Scientist: The target is the regulatory protein ArsR from Bacteroidota, or possibly one domain of it: MRNTKVGINPEKLEAASELLRALAHPLRLQIIDFIDQSDAINVNKIYNTLKLEQSITSQHLRVLRTTDLVSTERDGKFIHYRVDYDKIDQTVKAIRNFLKK

The starting design is a 73-residue minibinder: SRFKRFLERFYSLARRESGGLSEEEIRYLGAIIAAAMSGNREALEELLSSGSEDLSEEELEIARSFLASFAED

How does it sit?

Colleague: The binder's first helix lays Phe3, Phe6, Leu7 and Phe10 on a hydrophobic surface that includes target Leu23, Leu29, Ile32 and Ile88. Its second helix runs along target Ala16 and Leu20, while the third and fourth reach target Phe98 and Ile95. All structures and outcomes here are computed, and none has been measured.

Scientist: Taking that design as the template, should asparagine in place of its Arg2 go into affinity maturation?

Colleague: It's optional; predicted binding is about the same. The salt bridge to target Asp89 dwindles to a glancing contact, which suggests that this charge pair contributes little. The template keeps arginine.

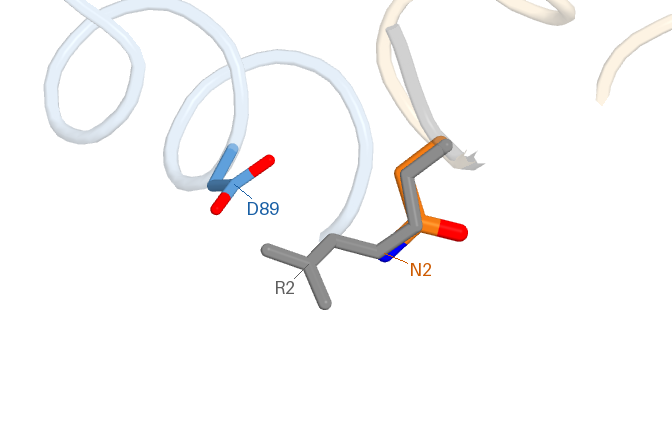
Asparagine in place of Arg2 near target Asp89, with the old side chain gray, the new one orange and target residues blue. Here and below, any dashes link polar atoms that lie close in one sampled model; the text follows the consensus of the predictions, so the two can differ.

Scientist: Do isoleucine in place of Phe3, alanine in place of Arg27 and glutamate in place of Ser69 together improve or worsen binding?

Colleague: They worsen predicted binding greatly, leaving no reliable pose. In the template, Phe3 spans target Ile32, Asp36, Val83, Tyr85 and Ile88, whereas the other two hardly engage the target. Losing the ring is the likeliest cause, though it isn't isolated.

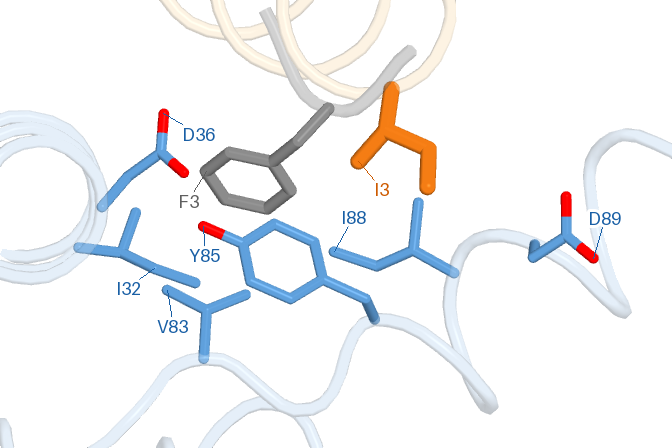
Isoleucine in place of Phe3, with target Ile32, Val83, Tyr85 and Ile88.

Scientist: Is tryptophan in place of Ala36 bad news for binding?

Colleague: Yes, the prediction is far worse, with no dependable placement. Ala36 rests against target Phe98, and there is probably too little room for an indole ring.

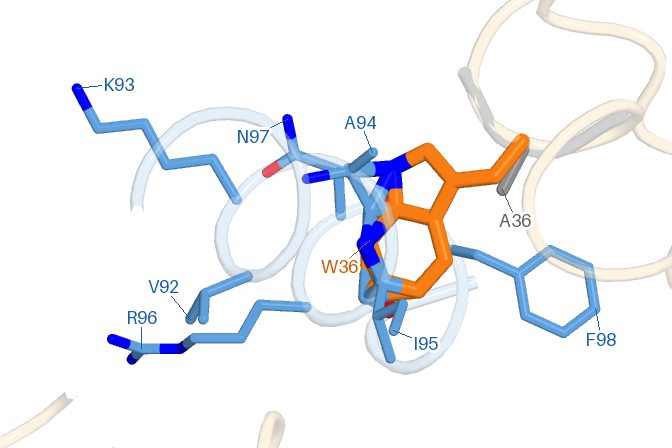
Tryptophan in place of Ala36, with target Ala94, Ile95 and Phe98.

Scientist: What would you expect from proline in place of Gly39?

Colleague: Probably much weaker binding, and the pose becomes uncertain. Gly39 only grazes target Phe98, so contacts explain little. The loop after the binder's second helix may need a backbone shape that proline cannot adopt.

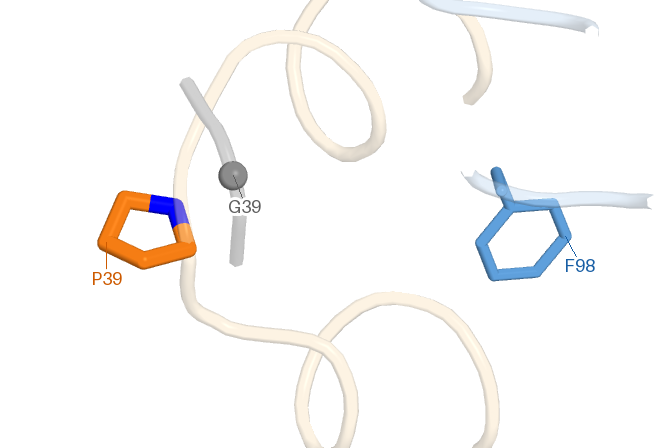
Proline in place of Gly39, near target Phe98.

Scientist: Is a mutant with proline in place of Ala36, leucine in place of Met37 and glutamine in place of Asp73 predicted to bind more strongly?

Colleague: No, far more weakly, with no trustworthy pose. Ala36 and Met37 normally meet target Phe98 and Ala94, while Asp73 skims target Arg96 and Lys100. Proline could disrupt the helix, but the other mutations may contribute.

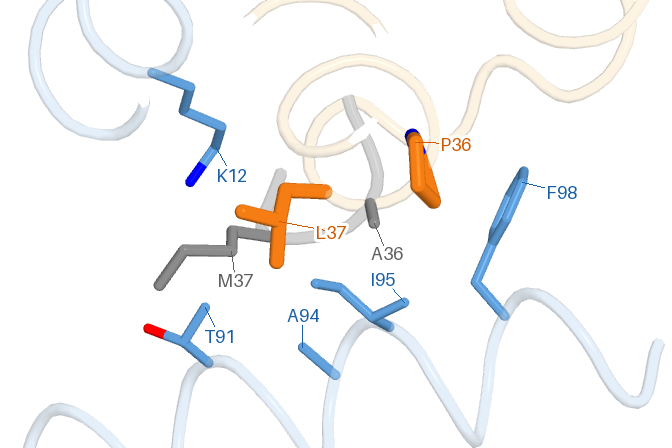
Proline in place of Ala36 and leucine in place of Met37, with target Ala94, Ile95 and Phe98.

Scientist: Should we pursue valine in place of Leu7, alanine in place of Phe10 and glutamate in place of Arg41?

Colleague: No; together they are predicted to undermine binding severely, and no clear pose emerges. Leu7 covers target Ile32 and Asp33, Phe10 target Leu23 and Leu29, and Arg41 target Phe98. Shrinking two hydrophobic side chains plausibly hollows out the interface, though the charge reversal may also matter.

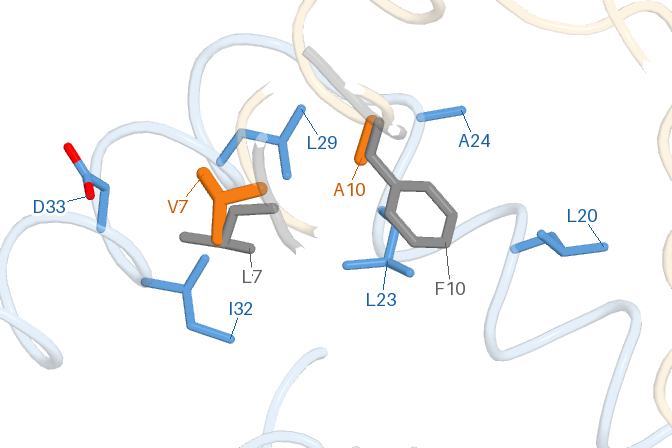
Valine in place of Leu7 and alanine in place of Phe10, with target Leu23, Leu29 and Ile32.

Scientist: Is binding better or worse with lysine in place of Gly30, asparagine in place of Ala31 and serine in place of Ile33?

Colleague: Much worse in the prediction, which finds no convincing arrangement. Gly30 and Ala31 lie near target Leu13, and Ile33 contacts target Ala16, Leu20 and Ile95. Polar groups probably suit this nonpolar face poorly, and lysine may crowd it.

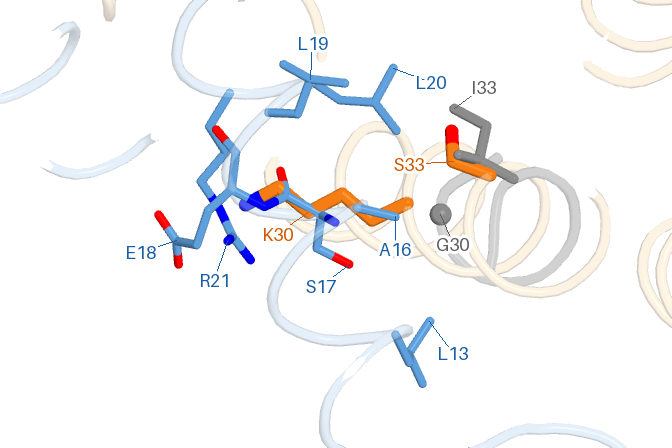
Lysine in place of Gly30 and serine in place of Ile33, laid onto the template's pose beside target Leu13, Ala16 and Leu20.

Scientist: Does asparagine in place of Leu67 spell trouble?

Colleague: Yes, predicted binding drops sharply and the placement is unreliable. Leu67 merely brushes target Leu99, which hardly accounts for that. It may help hold the binder's own helices together, a job ill suited to a polar amide.

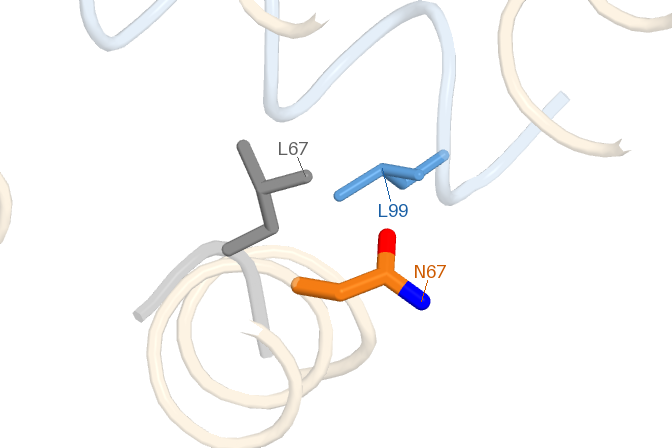
Asparagine in place of Leu67, near target Leu99.

Scientist: What should arginine in place of Tyr11, valine in place of Ala35 and proline in place of Ala68 do to binding?

Colleague: I'd expect them to weaken it greatly; the mutant has no settled pose. Tyr11 lies on target Leu29 and hydrogen-bonds to target Asp33, while the alanines are peripheral. Losing the ring or putting proline into the fourth helix could each be responsible.

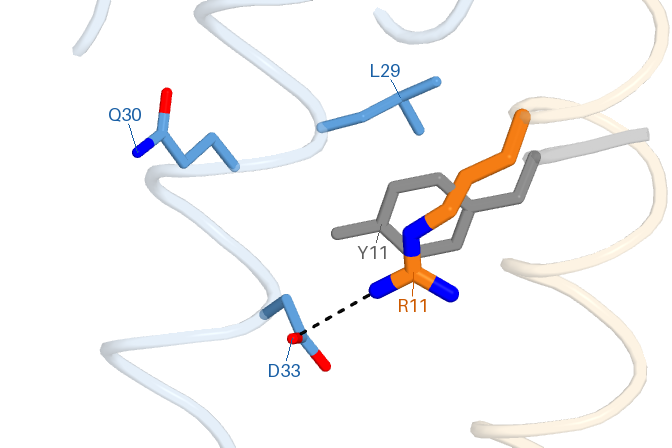
Arginine in place of Tyr11, with target Leu29, Gln30 and Asp33.

Scientist: Is the mutant with lysine in place of Phe70 predicted to bind more strongly?

Colleague: No, it appears to bind far more weakly, without a credible pose. Phe70 covers target Val92 and Ile95 and makes a backbone hydrogen bond with target Arg96. Lysine would bring a positive charge to a hydrophobic patch beside that arginine, probably a poor match.

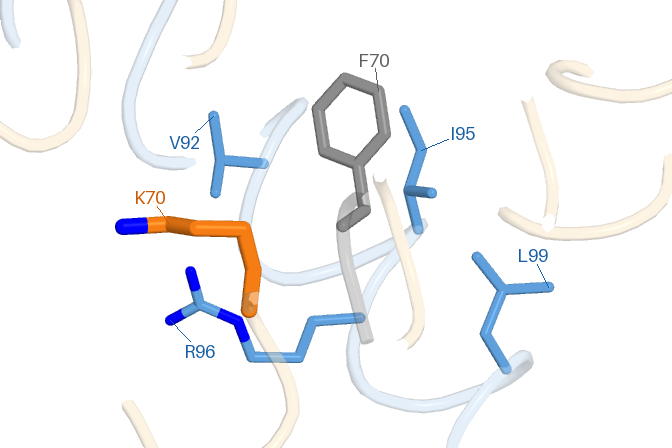
Lysine in place of Phe70, laid onto the template's pose beside target Val92, Ile95 and Arg96.

Scientist: Should histidine in place of Phe3, arginine in place of Phe10 and methionine in place of Ala68 go forward?

Colleague: No; the prediction is far poorer and the pose unresolved. Ala68 is marginal, near target Leu99, but both phenylalanines cover hydrophobic surface. Polar replacements probably sit badly there, though their effects can't be separated.

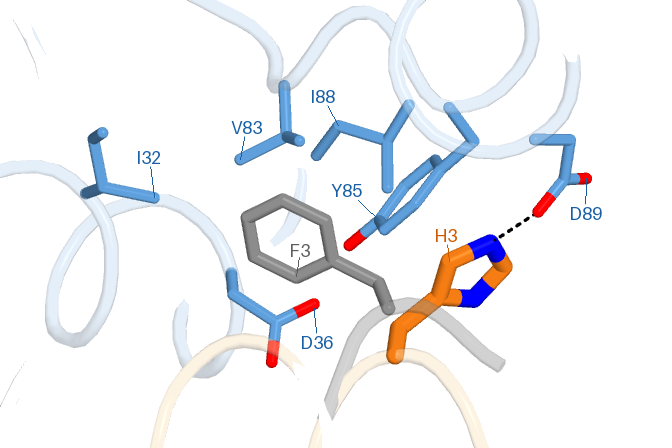
Histidine in place of Phe3, with target Ile32, Val83, Tyr85 and Ile88.

Scientist: Does methionine in place of Phe10 improve or worsen binding?

Colleague: It improves predicted binding greatly. Met10 keeps target Leu23 and Leu29 and adds target Leu20 and Ala24. A flexible hydrophobic chain seems to fit better than a rigid ring, while offering nonpolar bulk that alanine lacks, without arginine's charge. Other contacts shift too: binder Tyr11 moves its hydrogen bond from target Asp33 to the backbone of target Gln30, and binder Ile33 trades target Ile95 for Thr91. This mutant becomes the template.

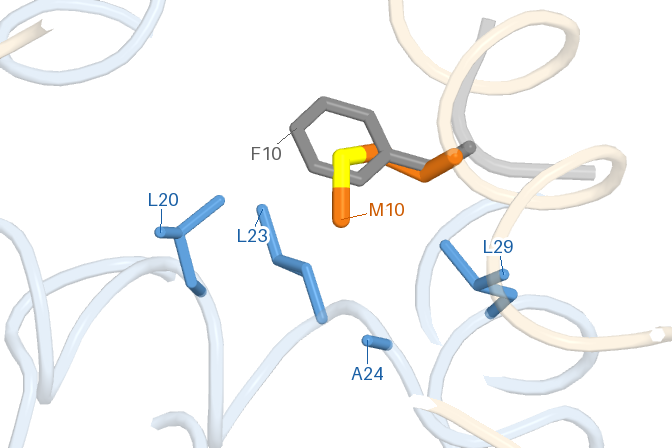
Methionine in place of Phe10, with target Leu20, Leu23, Ala24 and Leu29.

Scientist: Are leucine in place of Ala14, aspartate in place of Glu46 and tyrosine in place of Leu55 bad news?

Colleague: No, they're good news for predicted binding. Leu14 retains target Ala24, His25 and Pro26 and also reaches target Leu29. Unlike the old leucine, Tyr55 engages the target, lying against its Arg2 and hydrogen-bonding to that residue's backbone. Asp46 gives up a contact with target Val6, and the binder's Arg2 loses its salt bridge. The added packing plausibly outweighs the losses, but no single mutation can be credited. All three join Met10 in the template.

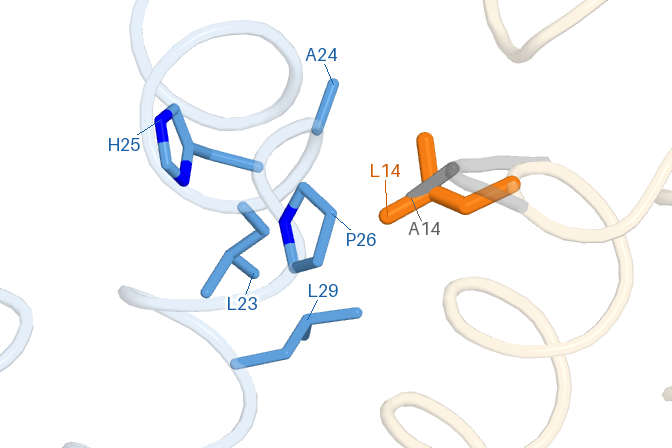
Leucine in place of Ala14, with target Ala24, His25, Pro26 and Leu29.

Scientist: What do you expect from arginine in place of Lys4, methionine in place of Ile33 and alanine in place of Glu72?

Colleague: Probably weaker binding. Arg4 preserves the salt bridges to target Asp33 and Asp36, and position 72 makes no lasting contact either way. Met33 keeps target Leu20 but exchanges target Ala16 and Thr91 for Ile95, while binder Leu7 slips off target Ile32. Isoleucine's compact shape may seat the helix better, so the template stands.

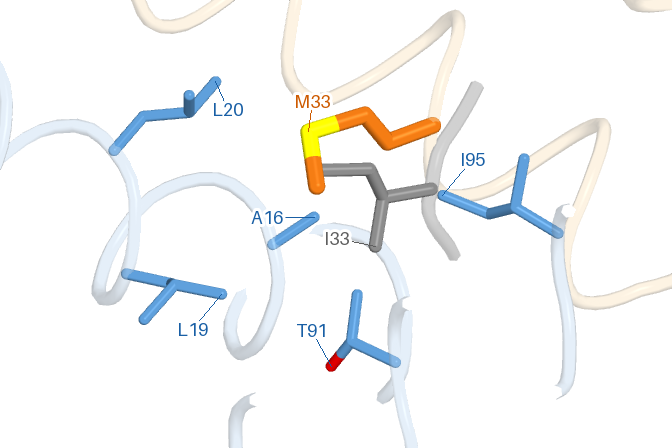
Methionine in place of Ile33, with target Ala16, Leu20, Thr91 and Ile95.

Scientist: Is stronger binding predicted with arginine in place of Lys4, aspartate in place of Arg27 and leucine in place of Phe70?

Colleague: No, it appears weaker. Arg4 again keeps its salt bridges, and Asp27 gains one with target Arg21. Leu70 holds target Ile95 and the backbone hydrogen bond but loses target Val92, and binder Leu7 again leaves target Ile32. The new charge pair may not repay the lost packing. Arg4 occurs in both of these weaker mutants, so it remains suspect too.

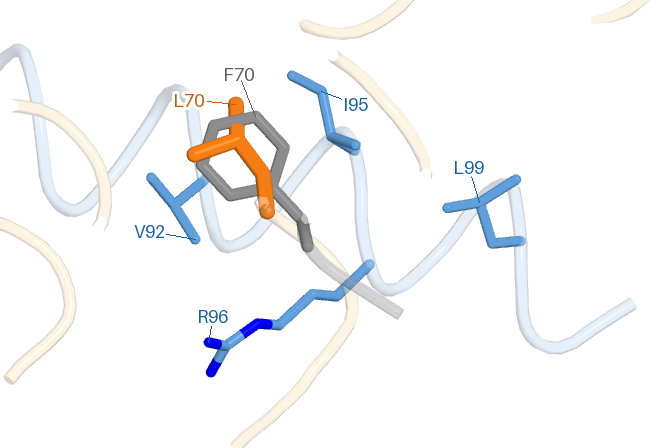
Leucine in place of Phe70, with target Val92, Ile95 and Arg96.

Scientist: Should leucine in place of Phe3, histidine in place of Leu48 and aspartate in place of Ala71 enter affinity maturation?

Colleague: No; predicted binding falls steeply. Leu3 retains target Asp36 and Tyr85 but misses target Ile32, Val83 and Ile88. His48 lets go of target Phe98, and Asp71 only skirts target Arg96. Thinner hydrophobic packing at two separate sites is the likely cost.

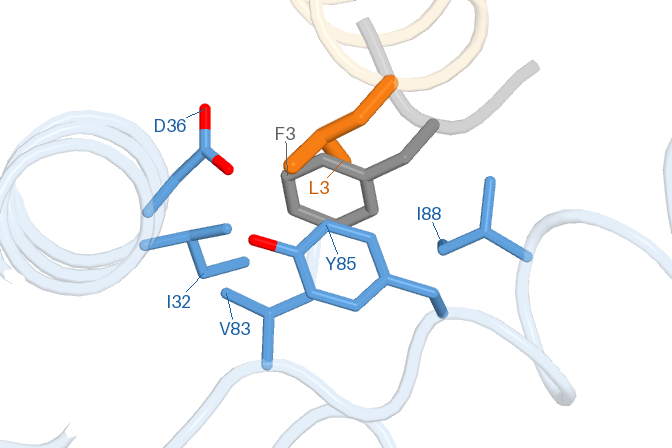
Leucine in place of Phe3, with target Ile32, Asp36, Val83, Tyr85 and Ile88.

Scientist: Do valine in place of Leu14, tyrosine in place of Gly30 and glutamine in place of Ile33 help or hurt?

Colleague: They hurt badly in the prediction, and the pose is lost. Valine may fall short of target Leu29, tyrosine may crowd the spot where glycine approaches target Ala16 and Ser17, and glutamine would bring an amide against target Leu20. Any of these could be responsible.

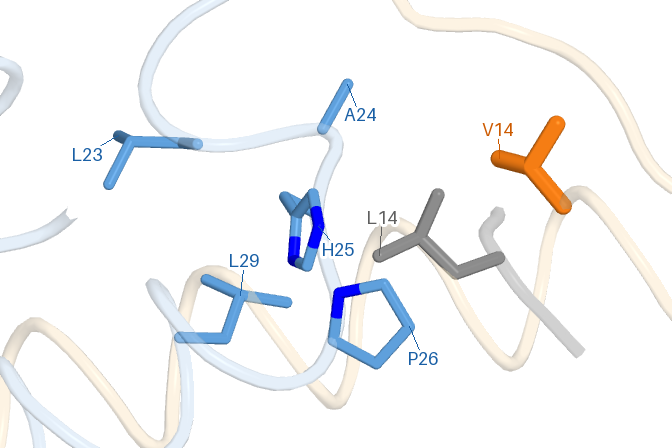
Valine in place of Leu14, laid onto the template's pose beside target Ala24, His25, Pro26 and Leu29.

Scientist: Is valine in place of Phe3 bad news on its own?

Colleague: Yes, predicted binding is far weaker. Val3 still meets target Asp36, Tyr85 and Ile88 but cannot reach target Ile32 or Val83, and binder Met10 loses target Ala24. This isolates position 3 and suggests that it needs phenylalanine's broad nonpolar ring, consistent with the isoleucine, histidine and leucine mutants.

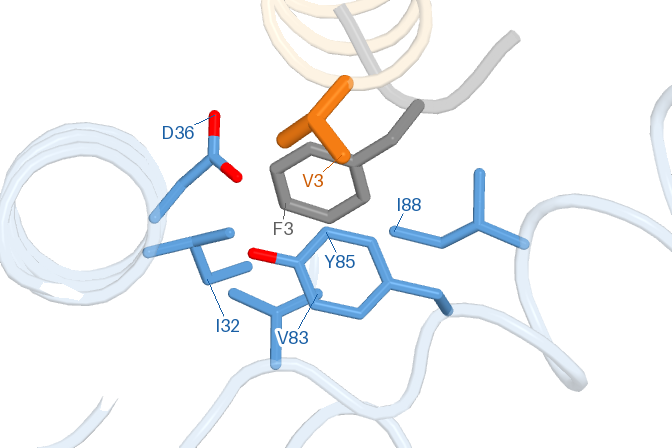
Valine in place of Phe3, with target Ile32, Asp36, Val83, Tyr85 and Ile88.

Scientist: Which design comes out best overall?

Colleague: The template carrying Met10, Leu14, Asp46 and Tyr55. It has a confidently modelled interface and is predicted to bind far better than the start.

Its sequence is: SRFKRFLERMYSLLRRESGGLSEEEIRYLGAIIAAAMSGNREALEDLLSSGSEDYSEEELEIARSFLASFAED

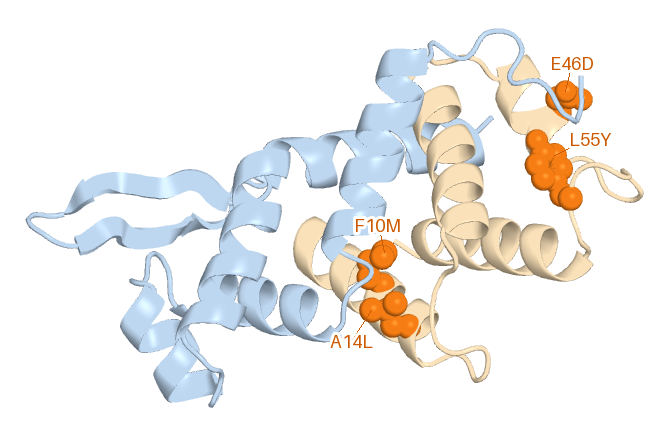
The final complex, with the target pale blue, the binder pale orange and side chains that differ from the start as orange spheres.

Scientist: So what does this target want from a binder?

Colleague: The predictions favor closely fitted hydrophobic packing. On the binder's first helix, that means phenylalanine at position 3 against target Ile32, Val83, Tyr85 and Ile88, and flexible methionine at 10 against target Leu23, Ala24 and Leu29, with Phe6, Leu7 and Tyr11 alongside. Leu14 and Tyr55 extend the interface, though their support comes from a combined mutant.

Elsewhere, they favor isoleucine at 33 over target Leu20, phenylalanine at 70 over target Val92 and Ile95, and leucine at 67. Binder Arg41, Leu44 and Leu48 cover target Phe98. Small residues seem best at 36 and probably 30, with glycine at 39.

Salt bridges look secondary: the best design keeps those from its Lys4 and Glu23, but the one from its Arg2 appears dispensable. The predictions argue against shrinking Phe3, putting polar or charged groups on the hydrophobic patches, adding bulk where the helices approach closely, and placing proline in the helices or at position 39.